The target was a protease inhibitor from a rosid plant, possibly a single domain of a larger protein.

Target sequence: MTRNQLGPSQLADPSQLAETLIETKSEGKRSLKVTNCKGKSSWPELIGVKGTVAEATIERENPLVDAIIVLEGTPVTRDFLCDRVRVWVNTDGIVTQIPHIG

The starting design, an 81-residue minibinder: QQQQQQQQQIKLILISMKDAFKDFLQQNPQFQPLLQQVEQMEDPSEIFKRFSKLLKNNNKKLYRRMKRYYKRYKRYVKRLQ

The target's site combined a helix bearing T52, E55 and E59, strand residues including D66, A67, I68, I69, L71 and V89, and loop residues such as K50, T74 and D92. The binder met it with helices 1 and 4. Structures and outcomes were all computed, so every effect on binding should be read as a prediction.

## Round 1

The binder received K to I at position 61 and Y to H at position 69, both in helix 4. K61 had rested against target E59 and hydrogen-bonded to the P63 and V65 backbone, while Y69 hydrogen-bonded to target E55. The pair came out far behind in the prediction. No reliable pose emerged, and lost hydrogen bonding at either position may have contributed.

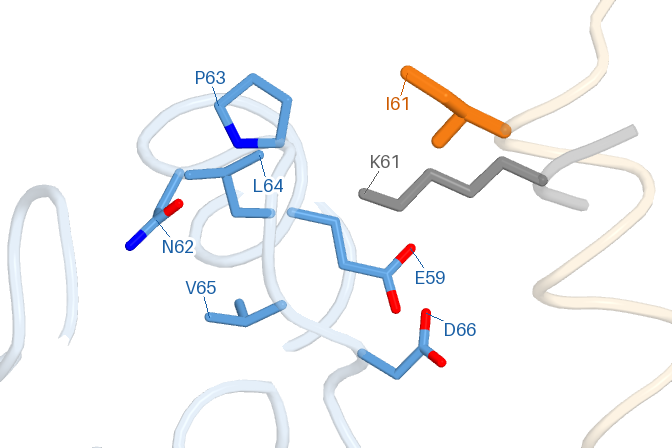
K to I at position 61 near target E59, P63 and V65, with the old side chain gray, the new one orange and target residues blue. Throughout, dashed lines are the polar contacts of just the one model drawn; the text counts only contacts that most of the models share.

## Round 2

Next came Q to K at position 5 and R to K at position 65. Q5, in helix 1, had grazed the target from L71 to T74, and R65 formed salt bridges with target E55 and E59. The modelled interface deteriorated sharply, leaving the binder's placement uncertain. Lysine keeps the charge but may span two carboxylates less well than arginine, although K5 could also have mattered.

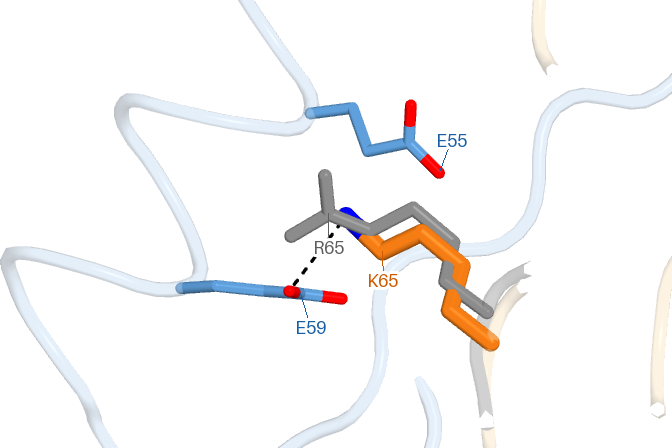
R to K at position 65, with target E55 and E59.

## Round 3

Helix 1 took L to K at position 12 and S to T at position 16. L12 had nestled against target I69, L71 and V89, whereas S16 only brushed target T52 and I69. Together these were predicted to be severely damaging. Without a dependable pose, the likeliest explanation was the cost of putting a charge on a hydrophobic patch.

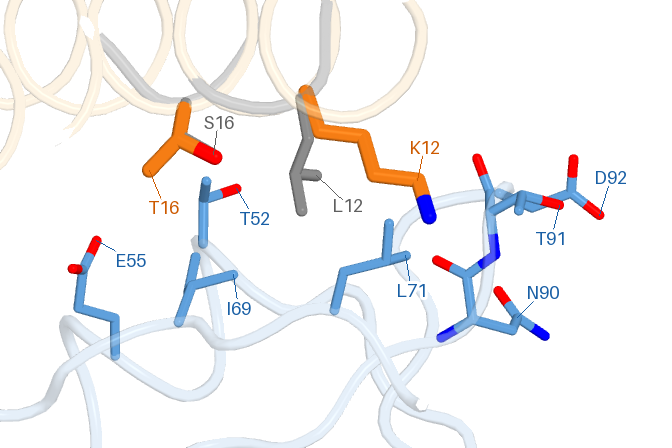
L to K at position 12 and S to T at position 16, overlaid on the earlier pose near target T52, I69 and L71.

## Round 4

K to D at position 61 accompanied R to K at position 68. K61 had lain against target E59, and R68 formed salt bridges with target E59 and D66 and a hydrogen bond to the A67 backbone. The variant fell far behind in the prediction and had no clear docking position. Repulsion between aspartate and target E59, or lysine's shorter reach, might have been responsible.

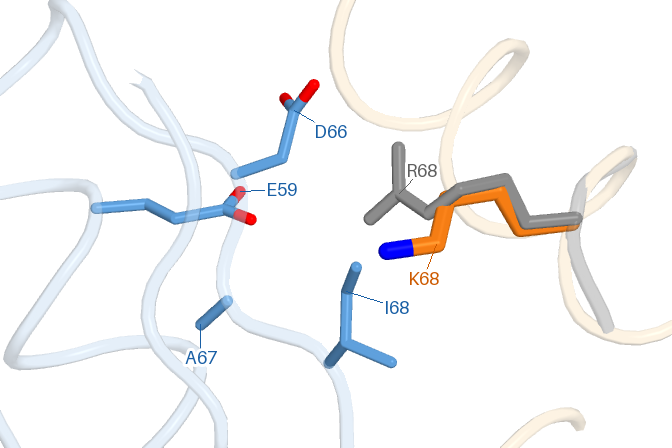
R to K at position 68, overlaid on the earlier pose beside target E59, D66 and A67.

## Round 5

This round combined Q to I at position 9 with R to L at position 64. Q9 had touched target L71 and hydrogen-bonded to T74, and R64 paired with target D66. The modelled interface deteriorated, and the pose became unreliable. Neither hydrophobic replacement could supply the polar bond it displaced, which plausibly explained the decline.

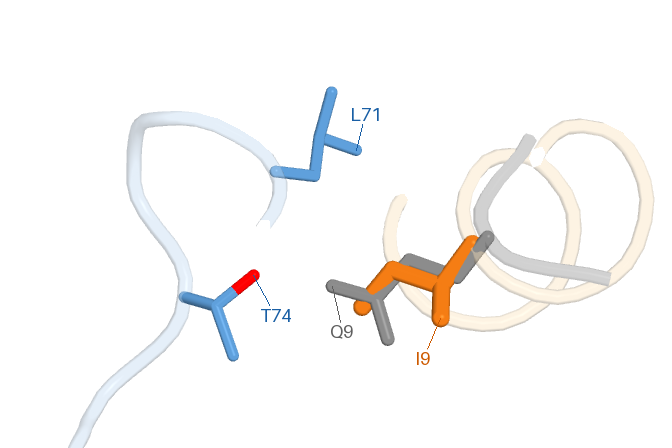
Q to I at position 9, with target L71 and T74.

## Round 6

The only substitution was D to N at position 19, where the binder's aspartate had formed a salt bridge with target K50 and leaned on T52. It was predicted to be highly damaging, with no trustworthy pose. Asparagine is similar in size but neutral, suggesting that this design relied on the charge.

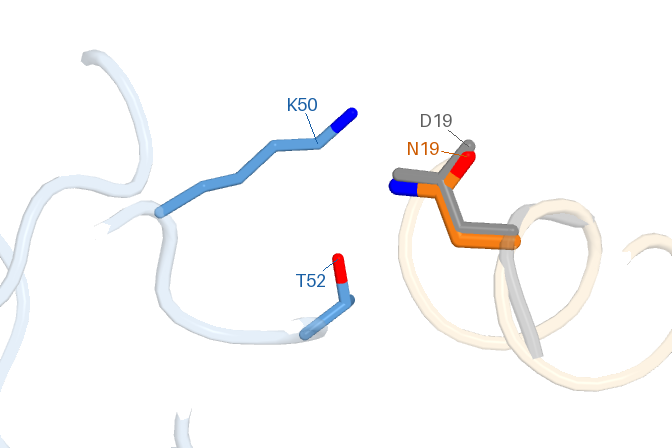
D to N at position 19, overlaid on the earlier pose beside target K50 and T52.

## Round 7

K to L at position 61 was paired with R to E at position 68. Both original residues had contacted target E59, and R68 also reached target D66 and A67. The prediction put this variant far behind. Its placement was unresolved, but a glutamate facing acidic residues would probably be repelled.

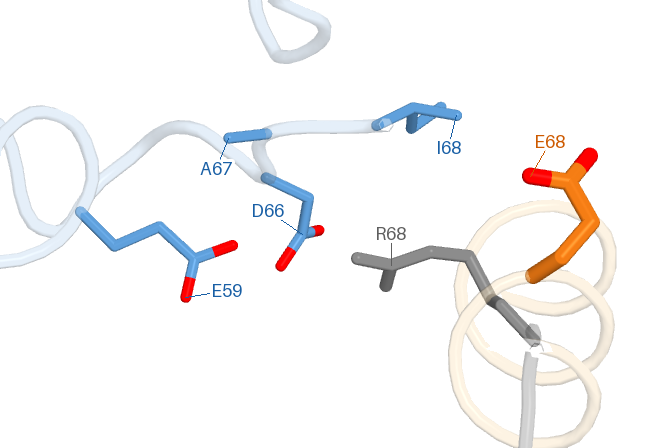
R to E at position 68, with target E59, D66 and A67.

## Round 8

The substitutions were L to Y at position 12, on the target's I69, L71 and V89 patch, and R to H at position 68, whose arginine had bridged target E59 and D66. The modelled interface deteriorated badly, and no convincing arrangement was found. Tyrosine may have crowded the patch, while the shorter, mostly neutral histidine may have missed the acids.

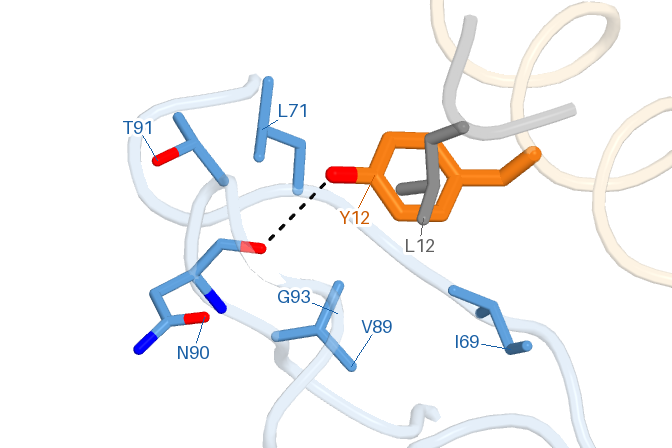
L to Y at position 12, with target I69, L71 and V89.

## Round 9

D to V at position 19 replaced the binder's partner for target K50 and T52. This came out far behind in the prediction, without a settled pose. As with asparagine, losing the attraction to K50 was a likely cause.

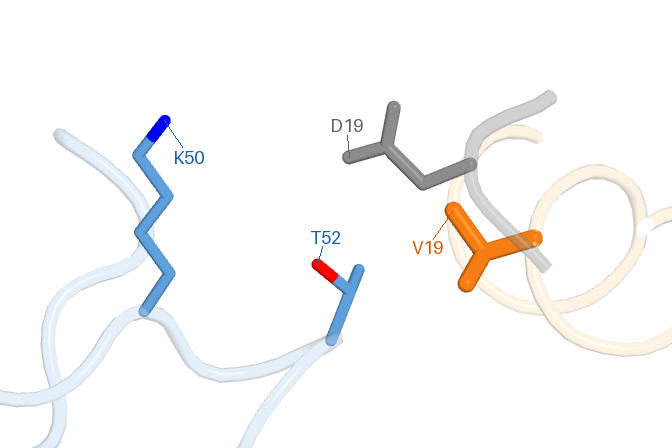
D to V at position 19, with target K50 and T52.

## Round 10

D to E at position 23 was tried with R to K at position 68. D23 had no lasting target contact, while R68 engaged target E59, D66 and A67. The combination was predicted to be very damaging and could not be placed reliably. Suspicion fell on K68, shared with round 4, though it had not been isolated.

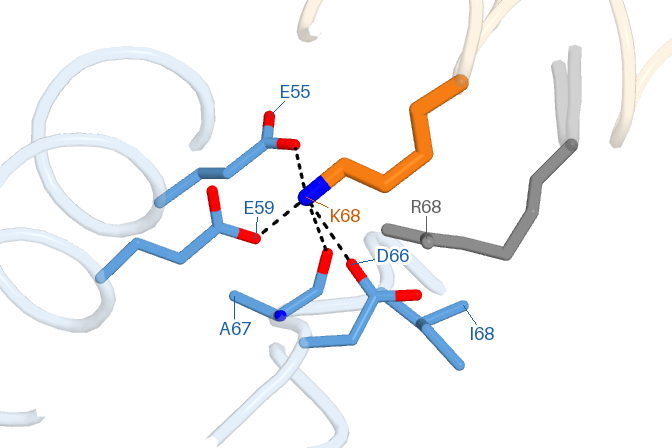
R to K at position 68, with target E59, D66, A67 and I68.

## Round 11

Q to F at position 9 altered the residue that met target L71 and T74. The modelled interface deteriorated greatly, and the pose was left in doubt. Phenylalanine, like isoleucine, cannot hydrogen-bond to T74 through its side chain, so that polar link appeared to matter.

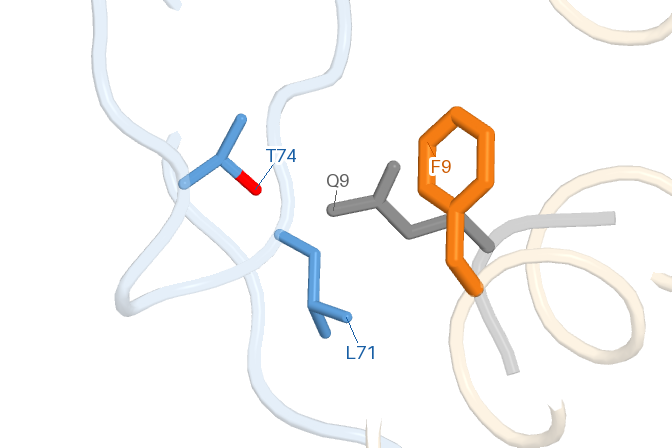
Q to F at position 9, with target L71 and T74.

## Round 12

Helix 1 received Q to A at position 8 and I to L at position 15. Q8 had skimmed target L71 and T91, and I15 had no persistent target contact. The pair came out ahead in the prediction and became the working design.

A8 grazed target L71 and L15 grazed target D92. Binder R65 gained packing on target E59, and binder D19 now rested against target K50 without the salt bridge. These shifts did not clearly explain the gain, although both new residues generally favor helices and may have steadied this one.

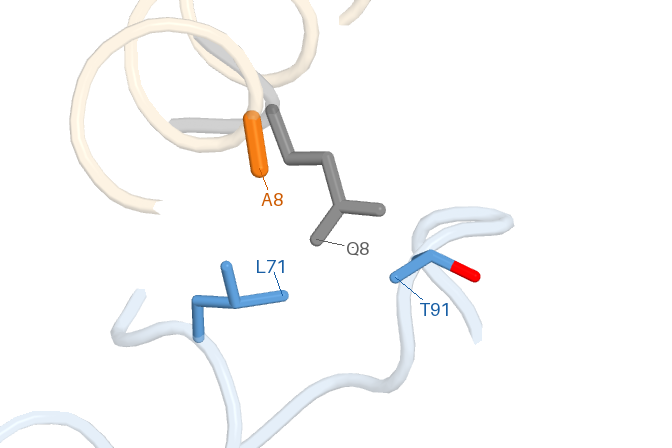
Q to A at position 8, with target L71 and T91.

## Round 13

The working design took K to R at position 61 and R to K at position 65. K61 had contacted target E59 and the P63 backbone, and R65 bridged target E55 and E59. Severe damage was predicted, with no credible pose. Both charges were retained, so side-chain shape probably mattered, and K65 recurred from round 2.

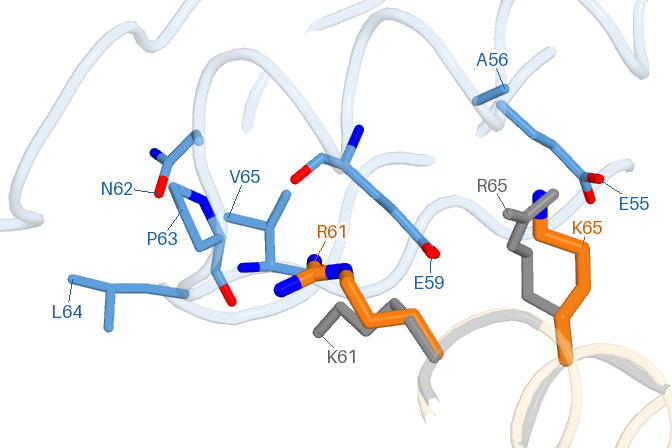
K to R at position 61 and R to K at position 65, overlaid on the earlier pose near target E55, E59 and P63.

## Round 14

R to K at position 68 was made alone, replacing the link to target E59, D66 and the A67 backbone. It came out far behind in the prediction, and docking was uncertain. Positive charge was apparently insufficient: arginine's longer reach and flat, hydrogen-bonding guanidinium group likely suited this spot.

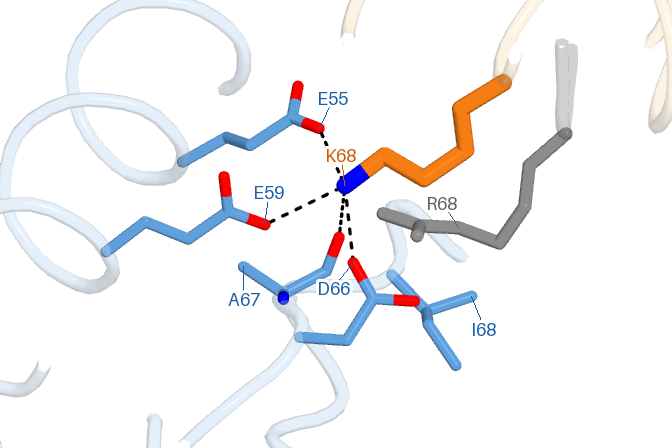
R to K at position 68, with target E55, E59, D66 and A67.

## Round 15

Helix 4 received R to Q at position 65 and R to G at position 72. R65 had paired with target E55 and E59, and R72 hydrogen-bonded to the target's I69 backbone. The modelled interface deteriorated steeply and lacked a well-defined pose. Lost salt bridges, the missing backbone link and glycine's tendency to loosen helices were all possible causes.

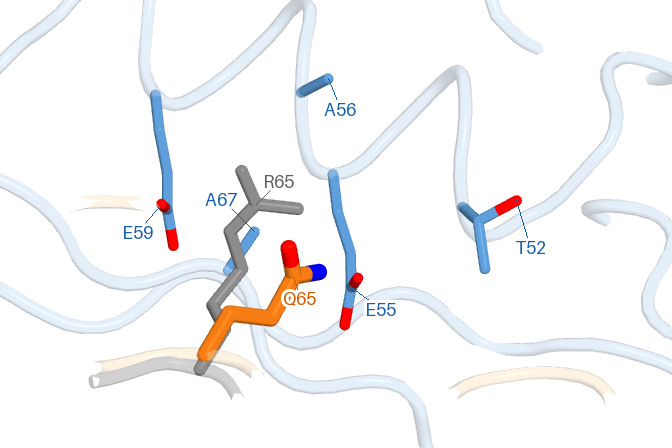
R to Q at position 65, overlaid on the earlier pose near target E55 and E59.

## Round 16

S to I at position 16 changed a residue that had only lightly touched target T52 and I69. The substitution was predicted to be strongly advantageous and joined the working design.

I16 packed against both residues, probably covering nonpolar surface that serine was too small to fill. Binder Y69 gained packing on target E55, while binder L12 and R65 lost packing on target I69 and E59, respectively. The earlier threonine here had been confounded by K12.

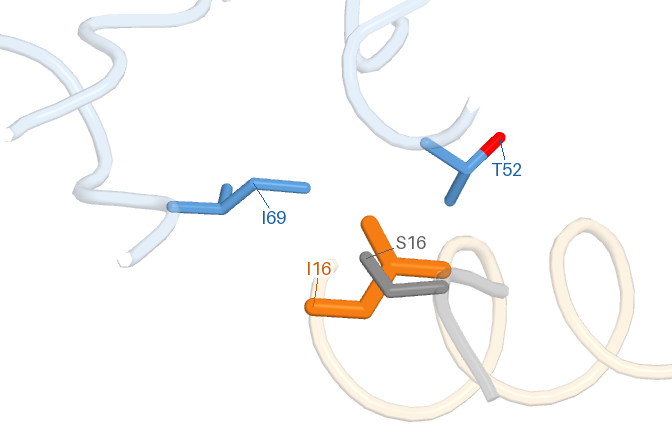
S to I at position 16, with target T52 and I69.

## Round 17

F to T at position 21 came with K to N at position 61. F21 had no stable target contact, and K61 by now only brushed target E59 and P63. The modelled interface improved, and both were carried forward.

T21 likewise made no steady contact and N61 merely grazed target E59, so the contacts left the gain unexplained. K61 was evidently dispensable here, and its earlier replacements may have suffered from their accompanying substitutions.

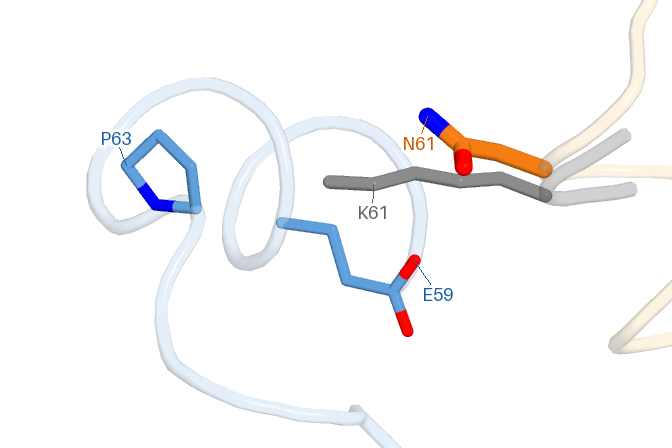
K to N at position 61, with target E59 and P63.

## Round 18

D to N at position 19 was combined with A to L at position 20. D19 had rested on target K50, and A20 scarcely reached target T52. The pair was predicted to be tolerated, with essentially no change, and the working design stayed as it was.

N19 and L20 both packed on target T52, while binder I16 lost that contact, suggesting an even trade. Unlike in round 6, D19 had no salt bridge to lose, which, along with L20, may explain the milder result.

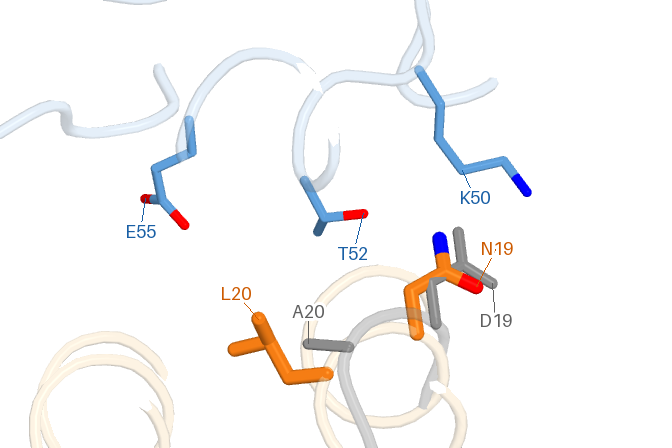
D to N at position 19 and A to L at position 20, with target K50, T52 and E55.

## The final design

The best design came from round 17 and was far ahead of the start in the prediction, with a confidently modelled interface. It carried A8, L15, I16, T21 and N61.

Final sequence: QQQQQQQAQIKLILLIMKDATKDFLQQNPQFQPLLQQVEQMEDPSEIFKRFSKLLKNNNKNLYRRMKRYYKRYKRYVKRLQ

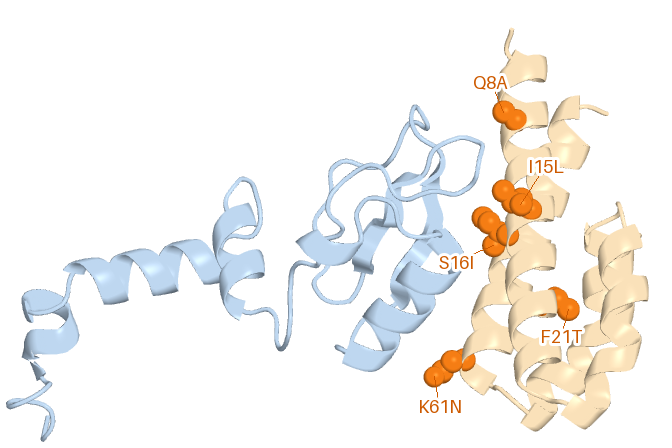
The final complex, with the target pale blue, the binder pale orange and side chains differing from the start as orange spheres.

## What the predictions favored

On helix 1, the predictions favored aliphatic side chains: binder L12 against target L71 and V89 and, most clearly, I16 against target T52 and I69. Position 9 favored glutamine, able to hydrogen-bond to target T74. An acid near target K50 also seemed useful, with binder D19 resting on it and D23 supplying the final salt bridge.

On helix 4, they favored arginine at 65 for target E55 and E59, and at 68, which finally contacted target I68 and the A67 backbone. Binder Y69 hydrogen-bonded to target E55 and, like R72, to the target's I69 backbone, though neither was tested alone.

The clearest things to avoid were lysine at 68, phenylalanine at 9 and removing the charge at 19 while it formed a salt bridge. Paired substitutions also argued, less firmly, against lysine or tyrosine at 12 and against replacing arginine at 65.